# Exploring a minibinder's interface with archemetzincin

The target is archemetzincin from a Micrarchaeota archaeon: MIISVIGVQTTVPFKRELASLIKKEFGWEACFPQPIPFSVGTLDEKRRQYNAKKLLEELRAYVPAFACAGSKKVLWITDKDIFVDLINFVFGLSELHNRDGILSIARLREEYYGRKEDKALYKKRFLCESLHEIGHLFGLGHCRNDCVMRFSNNIEEVDLKTMAFCDACRAKLNALEKE

The starting binder is: DEEEERARRLMSEFLNEAIARSGGDYEEAQIELDKSEAKMLRDGEGLSPEYTRELFKQARDHIKELFKFAF

Modelled complex:
């Protein structure tokens, strides 16, 4: 079982650590194909953001050309800030039970907030939010427990989150995988 | 034009607040919108009850479409 993690005009960070986490939590292999080398989507000039729903729809057409052979899921990584209509921003977006989702790294670095670079914190945030978005691709909703599937409205809430599935979500993953 | 932009701004404020308070739960987000509507009908000066109800109807419809996605 293979998931492709693909950059959109950016390099996917922390590949080895992400591959380890995906193997540990899902038993799947991660593949990191070459990134899309050109711009995708349209910038909303007033927001300085990309509409995540539209971007994900456009990216879907590139799965055959860029995803590794045999991939059953795709996680797109963008360095652009993203939103959905009427919502200030989102860290990522997935369709439930779908093949592909998108994660933005734009707000995961301390530099975004005008603070000194912190690579360890950036790595933790990236791994946490990657695991969260992939959990949605497997069909998990939000969780109210101490769990990586907990909804995060801002970066502070991401930082409070445990980078692990709670027992309830783990049981759901095991059940969905056997079906 | 200007009134449409104002309506979108108001809806955005209520939607972002509802999602934040709901923990990303659809049913809770709808409940938060209901609470905001009730408060605006009580306290909102300069907006007719009809305009307020229509605004929140649109906000609830938007949340339904939004939650077809996971975020």
């Amino acid at each position: 079982m293979i998931i492709s993690v693909i950059g959109v005009q950016t390099t996917v960070p922390f590949k080895r650590e992400l591959a380890s986490l995906i193997k540990k939590e899902f038993g799947w292999e991660a593949c990191f194909p070459q990134p899309i080398p050109f711009s995708v989507g349209t910038l909303d000039e007033k927001r300085r953001q990309y509409n995540a729903k539209k971007l994900l729809e456009e990216l879907r057409a590139y799965v055959p050309a860029f995803a590794c052979a045999g991939s059953k899921k795709v996680l797109w990584i963008t360095d652009k800030d993203i939103f959905v209509d009427l919502i200030n921003f989102v860290f990522g977006l997935s369709e439930l039970h779908n093949r592909d989702g998108i994660l933005s790294i734009a707000r995961l670095r301390e530099e975004y907030y005008g603070r000194k670079e912190d690579k360890a914190l950036y790595k933790k945030r990236f791994l946490c939010e990657s695991l969260h978005e992939i959990g949605h691709l497997f069909g998990l909703g939000h969780c109210r427990n101490d769990c990586v599937m907990r909804f995060s409205n801002n970066i502070e809430e991401v930082d409070l989150k445990t980078m692990a599935f709670c027992d309830a979500c783990r049981a759901k993953l095991n059940a969905l995988e056997k079906e | 034009d200007e009134e449409e932009e104002r309506a979108r701004r108001l809806m955005s404020e209520f939607l972002n607040e509802a999602i934040a308070r709901s923990g990303g739960d659809y049913e809770e987000a709808q409940i938060e919108l209901d609470k905001s509507e009730a408060k605006m009908l009580r306290d909102g000066e300069g907006l007719s009850p009809e305009y307020t109800r229509e605004l929140f109807k649109q906000a609830r419809d938007h949340i339904k479409e939004l939650f077809k996605f996971a975020f």

All structures here are modeled, and the effects on binding are estimates that no experiment has tested.

## Helix 3 and the binder's loops

Does the variant with L66->R and A70->F hold the target more tightly? Binder L66 rests against target V84 and I87, while A70 pairs its backbone with target S94 and touches L96 and H136. Seemingly not: the predicted grip loosens sharply. R66 moves to target F151 and F70 to L93, and the backbone pairing disappears. A charge on a greasy patch and a ring in a tight spot are both plausible causes. The starting design remains the baseline.

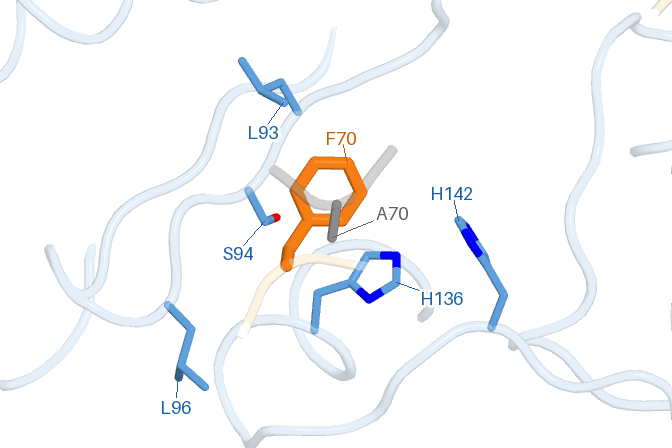
A70->F near target L93, S94, L96 and H136, with the old side chain gray, the new one orange and target residues blue. In every panel, a dashed line is a polar contact in that particular model; some don't hold up in repeat predictions, and the text doesn't count them.

Are G24->A and L66->I likely to reinforce the interaction? Binder G24 makes a backbone hydrogen bond to target H142, and L66 covers target V84 and I87. No, they likely undermine it. A24 keeps its bond and gains packing, but I66 misses V84, and binder H62 lets go of target D85. Isoleucine's branching may fit this patch less well.

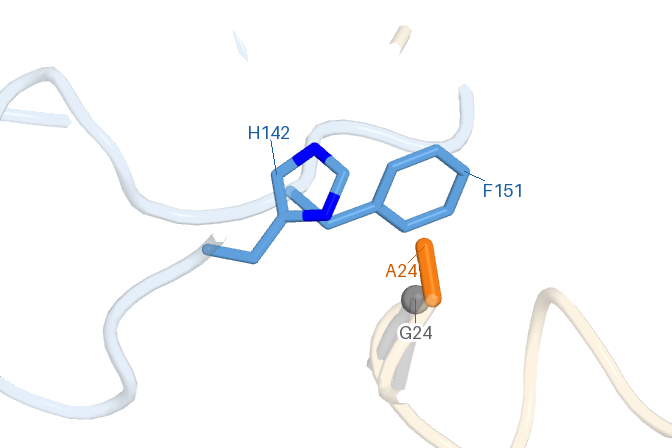
G24->A beside target H142 and F151.

## Helix 1 and the C-terminal tail

Do S12->L and F69->L improve affinity? Binder S12 hydrogen-bonds to the backbone of target L86, and F69 lies on target K53, L93 and E95. No, predicted affinity drops steeply. L12 cannot make serine's side-chain bond, L69 no longer reaches E95, and binder R8 loses its salt bridge to target D85. Greasy contact seems a poor substitute for these polar links.

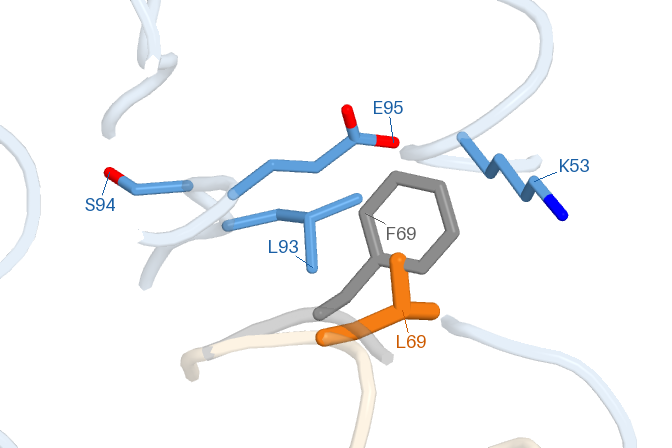
F69->L among target K53, L93, S94 and E95.

Does a binder with M11->F and N16->L outperform the baseline? Its M11 touches target L86, while N16 hydrogen-bonds to the backbone of target L86 and N88 and to the N88 side chain. No, it is predicted to underperform badly. F11 still meets L86 and L16 settles on target I87 and F151, but the asparagine's bonds vanish, as does the R8 salt bridge. The amide probably helps keep helix 1 aligned.

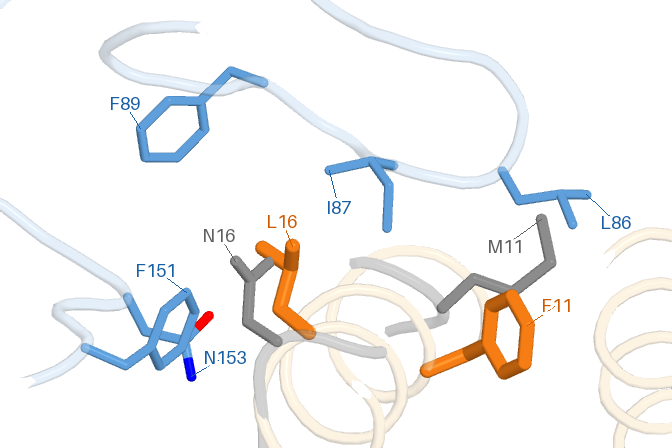
N16->L and M11->F near target L86, I87 and F151, with the old binder laid onto the new pose.

Would A20->D, A70->D and F71->V weaken the binder's hold or strengthen it? Binder A20 touches target N153, A70 pairs with target S94, and F71 nestles against target V90, L93 and F151. They would weaken it considerably, the model suggests. The binder shifts: D20 bonds to N153, D70 forms a salt bridge with target K172, and V71 lands on target L96 and G139. These contacts apparently cannot replace the tail's original seating.

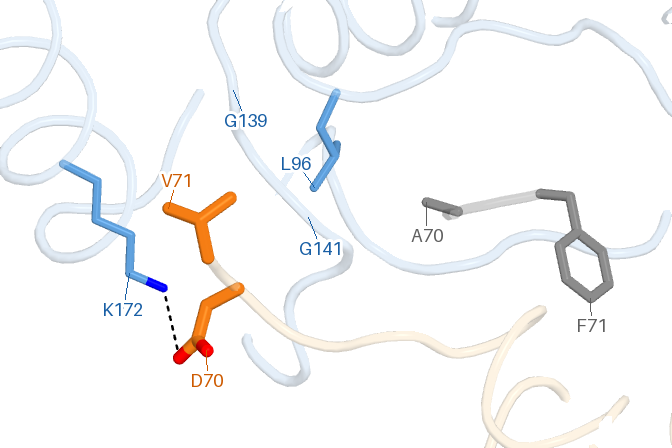
F71->V and A70->D near target L96, G139 and K172, with the old binder laid onto the new pose.

## Helix 1 and the turn into helix 2

Do S12->Y, A20->S and E28->Q tighten the hold? Binder S12 bonds to target L86, A20 meets target N153, and E28 only grazes target R144. Seemingly not; the modeled grip is far looser. Y12 bonds to target N88 instead, S20 makes a backbone bond to N153, and Q28 stays peripheral. Binder R8 and M11 come away from L86, perhaps because the bulky ring props the helix off the surface.

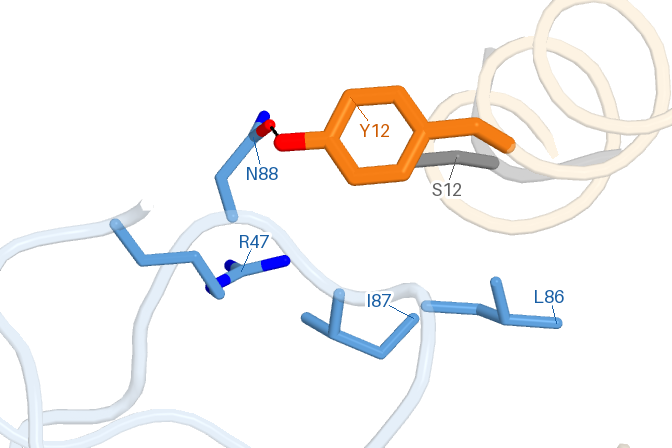
S12->Y beside target L86, I87 and N88.

Is the interaction likely to gain from S12->L, D25->P and E28->V? Binder S12 bonds to target L86, while D25 and E28 just brush target R144. No, it is likely much weakened. The model finds no reliable placement, so there are no new contacts to interpret. Losing the serine hydroxyl again is one suspect, and a proline reshaping the turn is another.

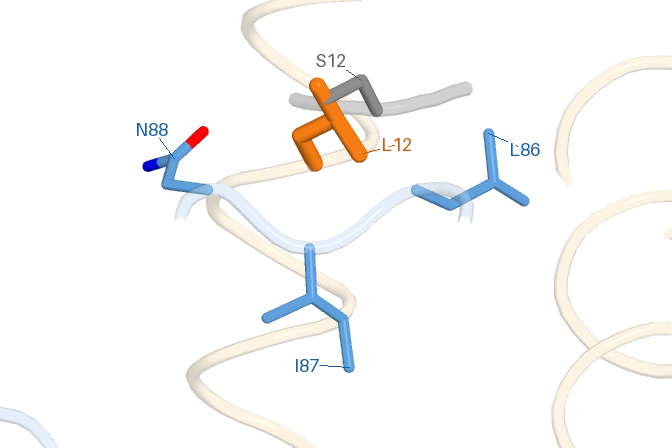
S12->L near target L86, I87 and N88.

Does affinity rise with N16->M, A20->L and G23->V? Binder N16 bonds to target L86 and N88, A20 touches target N153, and G23 skims target H142 and F151. No, predicted affinity falls a long way, and the binder's position becomes uncertain. Methionine lacks asparagine's amide, and valine may strain a turn built around glycine.

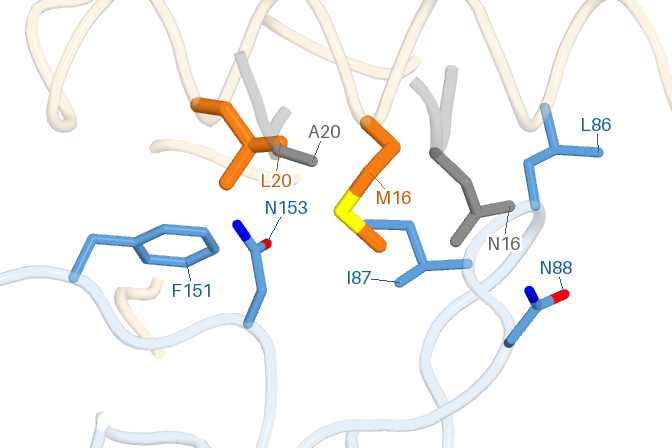
N16->M and A20->L near target L86, N88, F151 and N153.

## The loops and the contacts with target D85

Can G24->T, A70->H and F71->V beat the baseline? Binder G24 and F71 both make backbone bonds to target H142, with F71 also packing on target V90, L93 and F151, and A70 pairs with target S94. No, the prediction is far poorer, with no convincing bound arrangement. Enlarging small residues while removing the terminal ring may disturb both loops.

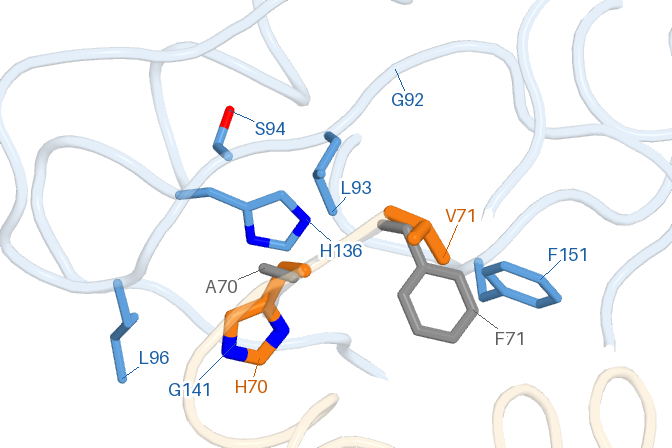
F71->V and A70->H near target L93, S94, H136 and F151.

Would R8->K, G23->V and H62->Y help or hurt? Binder R8 forms a salt bridge with target D85, H62 bonds to that residue's backbone, and G23 lightly touches target H142 and F151. They are expected to hurt greatly, and the model cannot settle on a complex. Lysine keeps the charge but not arginine's geometry, and tyrosine may overreach histidine's place, though G23->V could also be responsible.

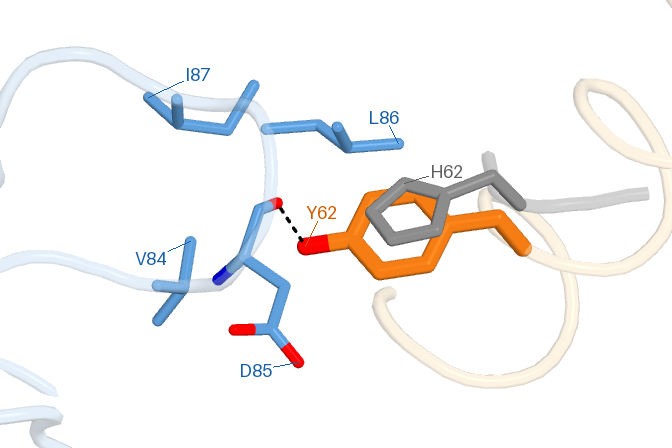
H62->Y beside target V84, D85, L86 and I87.

## The tail's side chains

Does the binder cling more tightly with F69->H and F71->L? Its F69 covers target K53, L93 and E95, and F71 sits on target V90, L93 and F151. Seemingly not; the computed grip loosens. H69 keeps its neighbors and adds a hydrogen bond to E95, but L71 makes only glancing contact. That points to the missing terminal ring as the likelier cost.

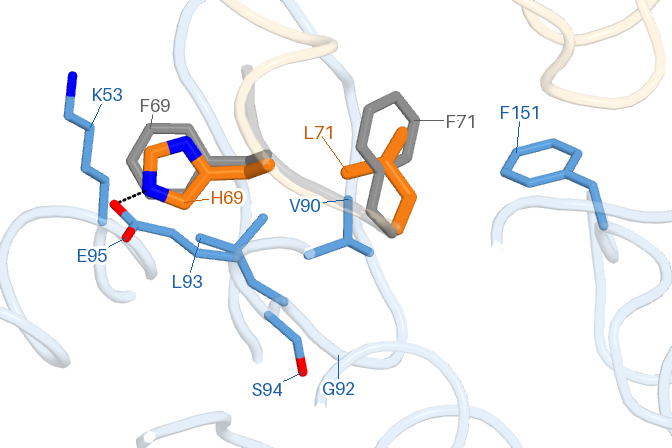
F71->L and F69->H near target K53, V90, L93, E95 and F151.

Should we expect A70->S and F71->R to strengthen the interaction? Binder A70 tucks against target L96 and H136, and F71 against target V90, L93 and F151. No, a large loss is predicted, and no trustworthy pose emerges. Arginine plausibly puts a charge where a hydrophobic ring belongs, while serine's share is unknown.

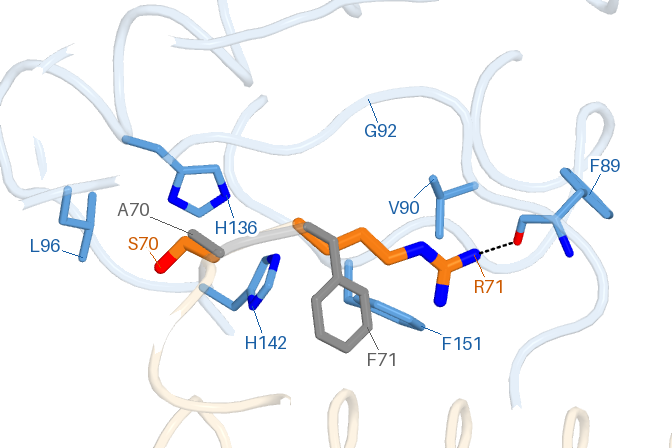
F71->R and A70->S near target V90, L96, H136 and F151.

## The middle of helix 1 and the tail

Is affinity higher with L15->F and N16->L? Binder L15 leans on target L86, and N16 bonds to target L86 and N88. No, predicted affinity is far lower, and the placement is again unresolved. As in the earlier rounds at position 16, the amide is gone, although the larger F15 might also crowd L86.

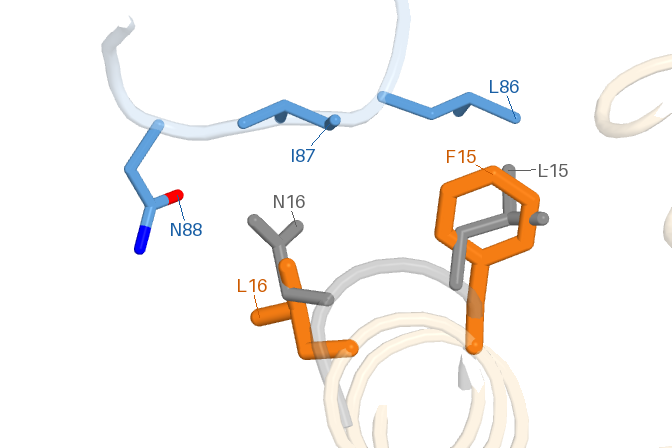
N16->L and L15->F beside target L86, I87 and N88.

Does the variant with A20->P and F69->Y outdo the baseline? Binder A20 touches target N153, and F69 rests on target K53, L93 and E95. Yes, it is predicted to bind better. P20 extends to target F151, Y69 adds target S94, and binder L15 takes over from I19 against target I87. Proline's compact ring may fill space near the helix end, while tyrosine keeps the aromatic face and offers a polar tip. Neither can claim sole credit, and both enter the baseline.

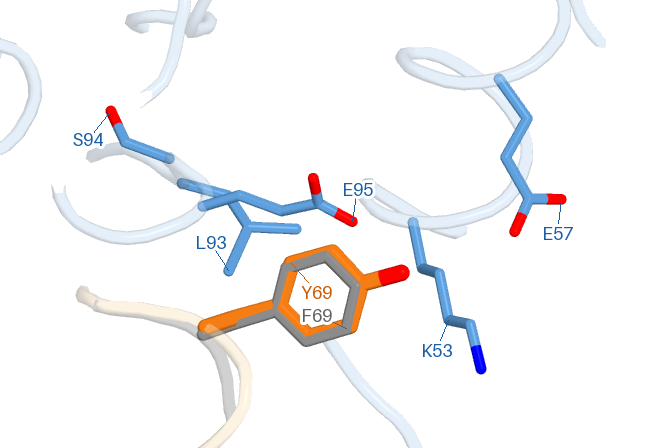
F69->Y among target K53, L93, S94 and E95.

## The tail and positions away from the interface

Would D1->N, A38->V and A70->G lower the binder's affinity or raise it? Binder D1 and A38 have no lasting target contact, while A70 pairs with target S94 and touches H136. They would raise it, by the model's estimate. G70 keeps the pairing, and binder F71 leaves target V90 and L93, packs on H142 and adds backbone bonds to H132 and H136. Glycine's flexibility may let the terminus reach these histidines, though the distant mutations could contribute. All three are carried forward.

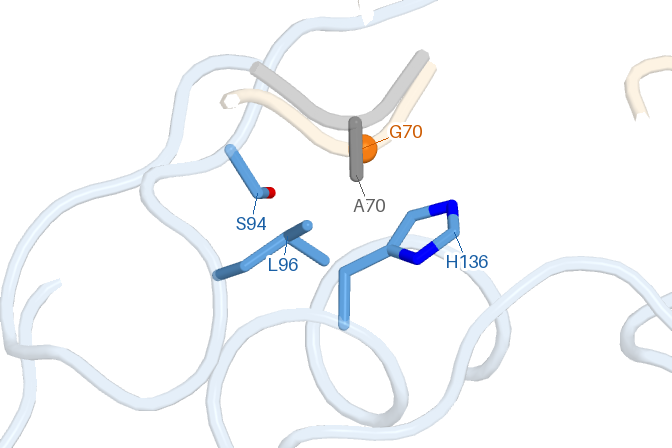
A70->G beside target S94, L96 and H136.

Do Q30->M and Q58->R firm up the grip? Neither binder glutamine steadily touches the target. Seemingly not; the predicted grip stays similar. The replacements make no steady contact either, which probably explains the indifference, although binder P20 slips off target F151. The baseline stays.

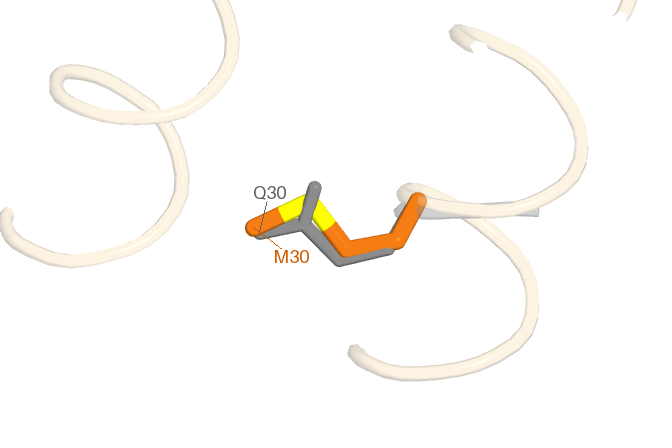
Q30->M, with no target residue close enough to draw.

## Position 8 and the tail

Are R8->G and Y69->E likely to bolster the interaction? Binder R8 pairs with target D85 and packs on L86, while Y69 spans target K53, L93, S94 and E95. No, they likely weaken it. E69 gains a salt bridge to K53 but loses S94 and E95, and G8 scarcely reaches L86. The new charge pair apparently cannot repay the loss of the arginine and the ring.

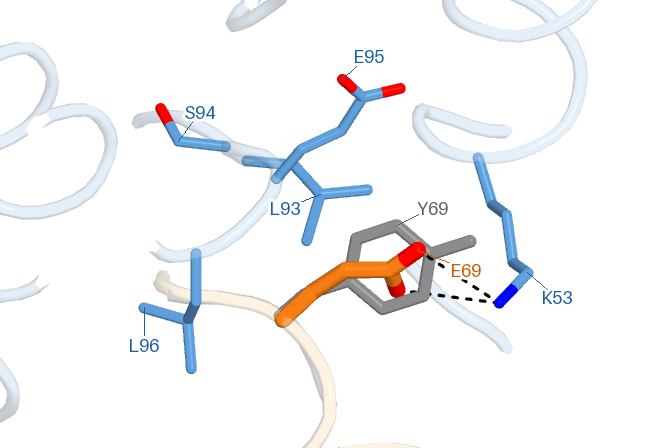
Y69->E among target K53, L93, S94 and E95.

Do R8->W, P20->L and F71->T raise affinity? Binder R8 engages target D85, P20 touches target F151 and N153, and F71 packs on target H142 and F151 while bonding to the histidines. No, predicted affinity plunges. W8 retains only target L86, L20 only N153, and T71 rests on target V90. Binder N16 also loses its bond to the side chain of target N88. Several anchors seem to give way together.

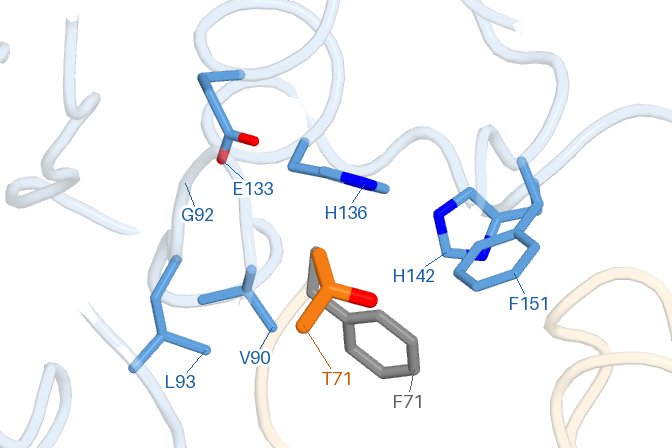
F71->T near target V90, H136, H142 and F151.

## What this target asks of a binder

The best design overall carries D1->N, A20->P, A38->V, F69->Y and A70->G, and is predicted to bind better than the start: NEEEERARRLMSEFLNEAIPRSGGDYEEAQIELDKSEVKMLRDGEGLSPEYTRELFKQARDHIKELFKYGF

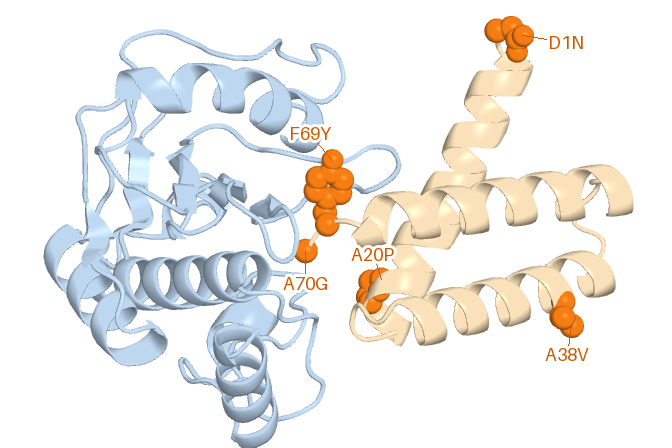
The final complex, with the target pale blue, the binder pale orange and side chains that differ from the start as orange spheres.

Every round combines mutations, so preferences at single positions are inferences. Along the target's V84 to N88 loop, the predictions favor precise polar contacts framed by hydrophobic packing. Binder R8 supplies a salt bridge to D85, while S12, N16 and H62 hydrogen-bond to the loop's backbone. Around them, binder M11, L15 and L66 cover target V84, L86 and I87. Near target F151 and H142, the models favor a compact proline at binder position 20 and glycines at 23 and 24.

In the binder's tail, they favor tyrosine at 69 across target K53, L93 and E95, glycine at 70 pairing with target S94, and phenylalanine at 71 against target H142 and F151, with its backbone reaching the histidines.

The predictions argue against trading the binder's S12 or N16 for greasy bulk, enlarging position 70, or giving up the rings at 69 and 71. They also discourage chasing a new salt bridge at the expense of existing anchors.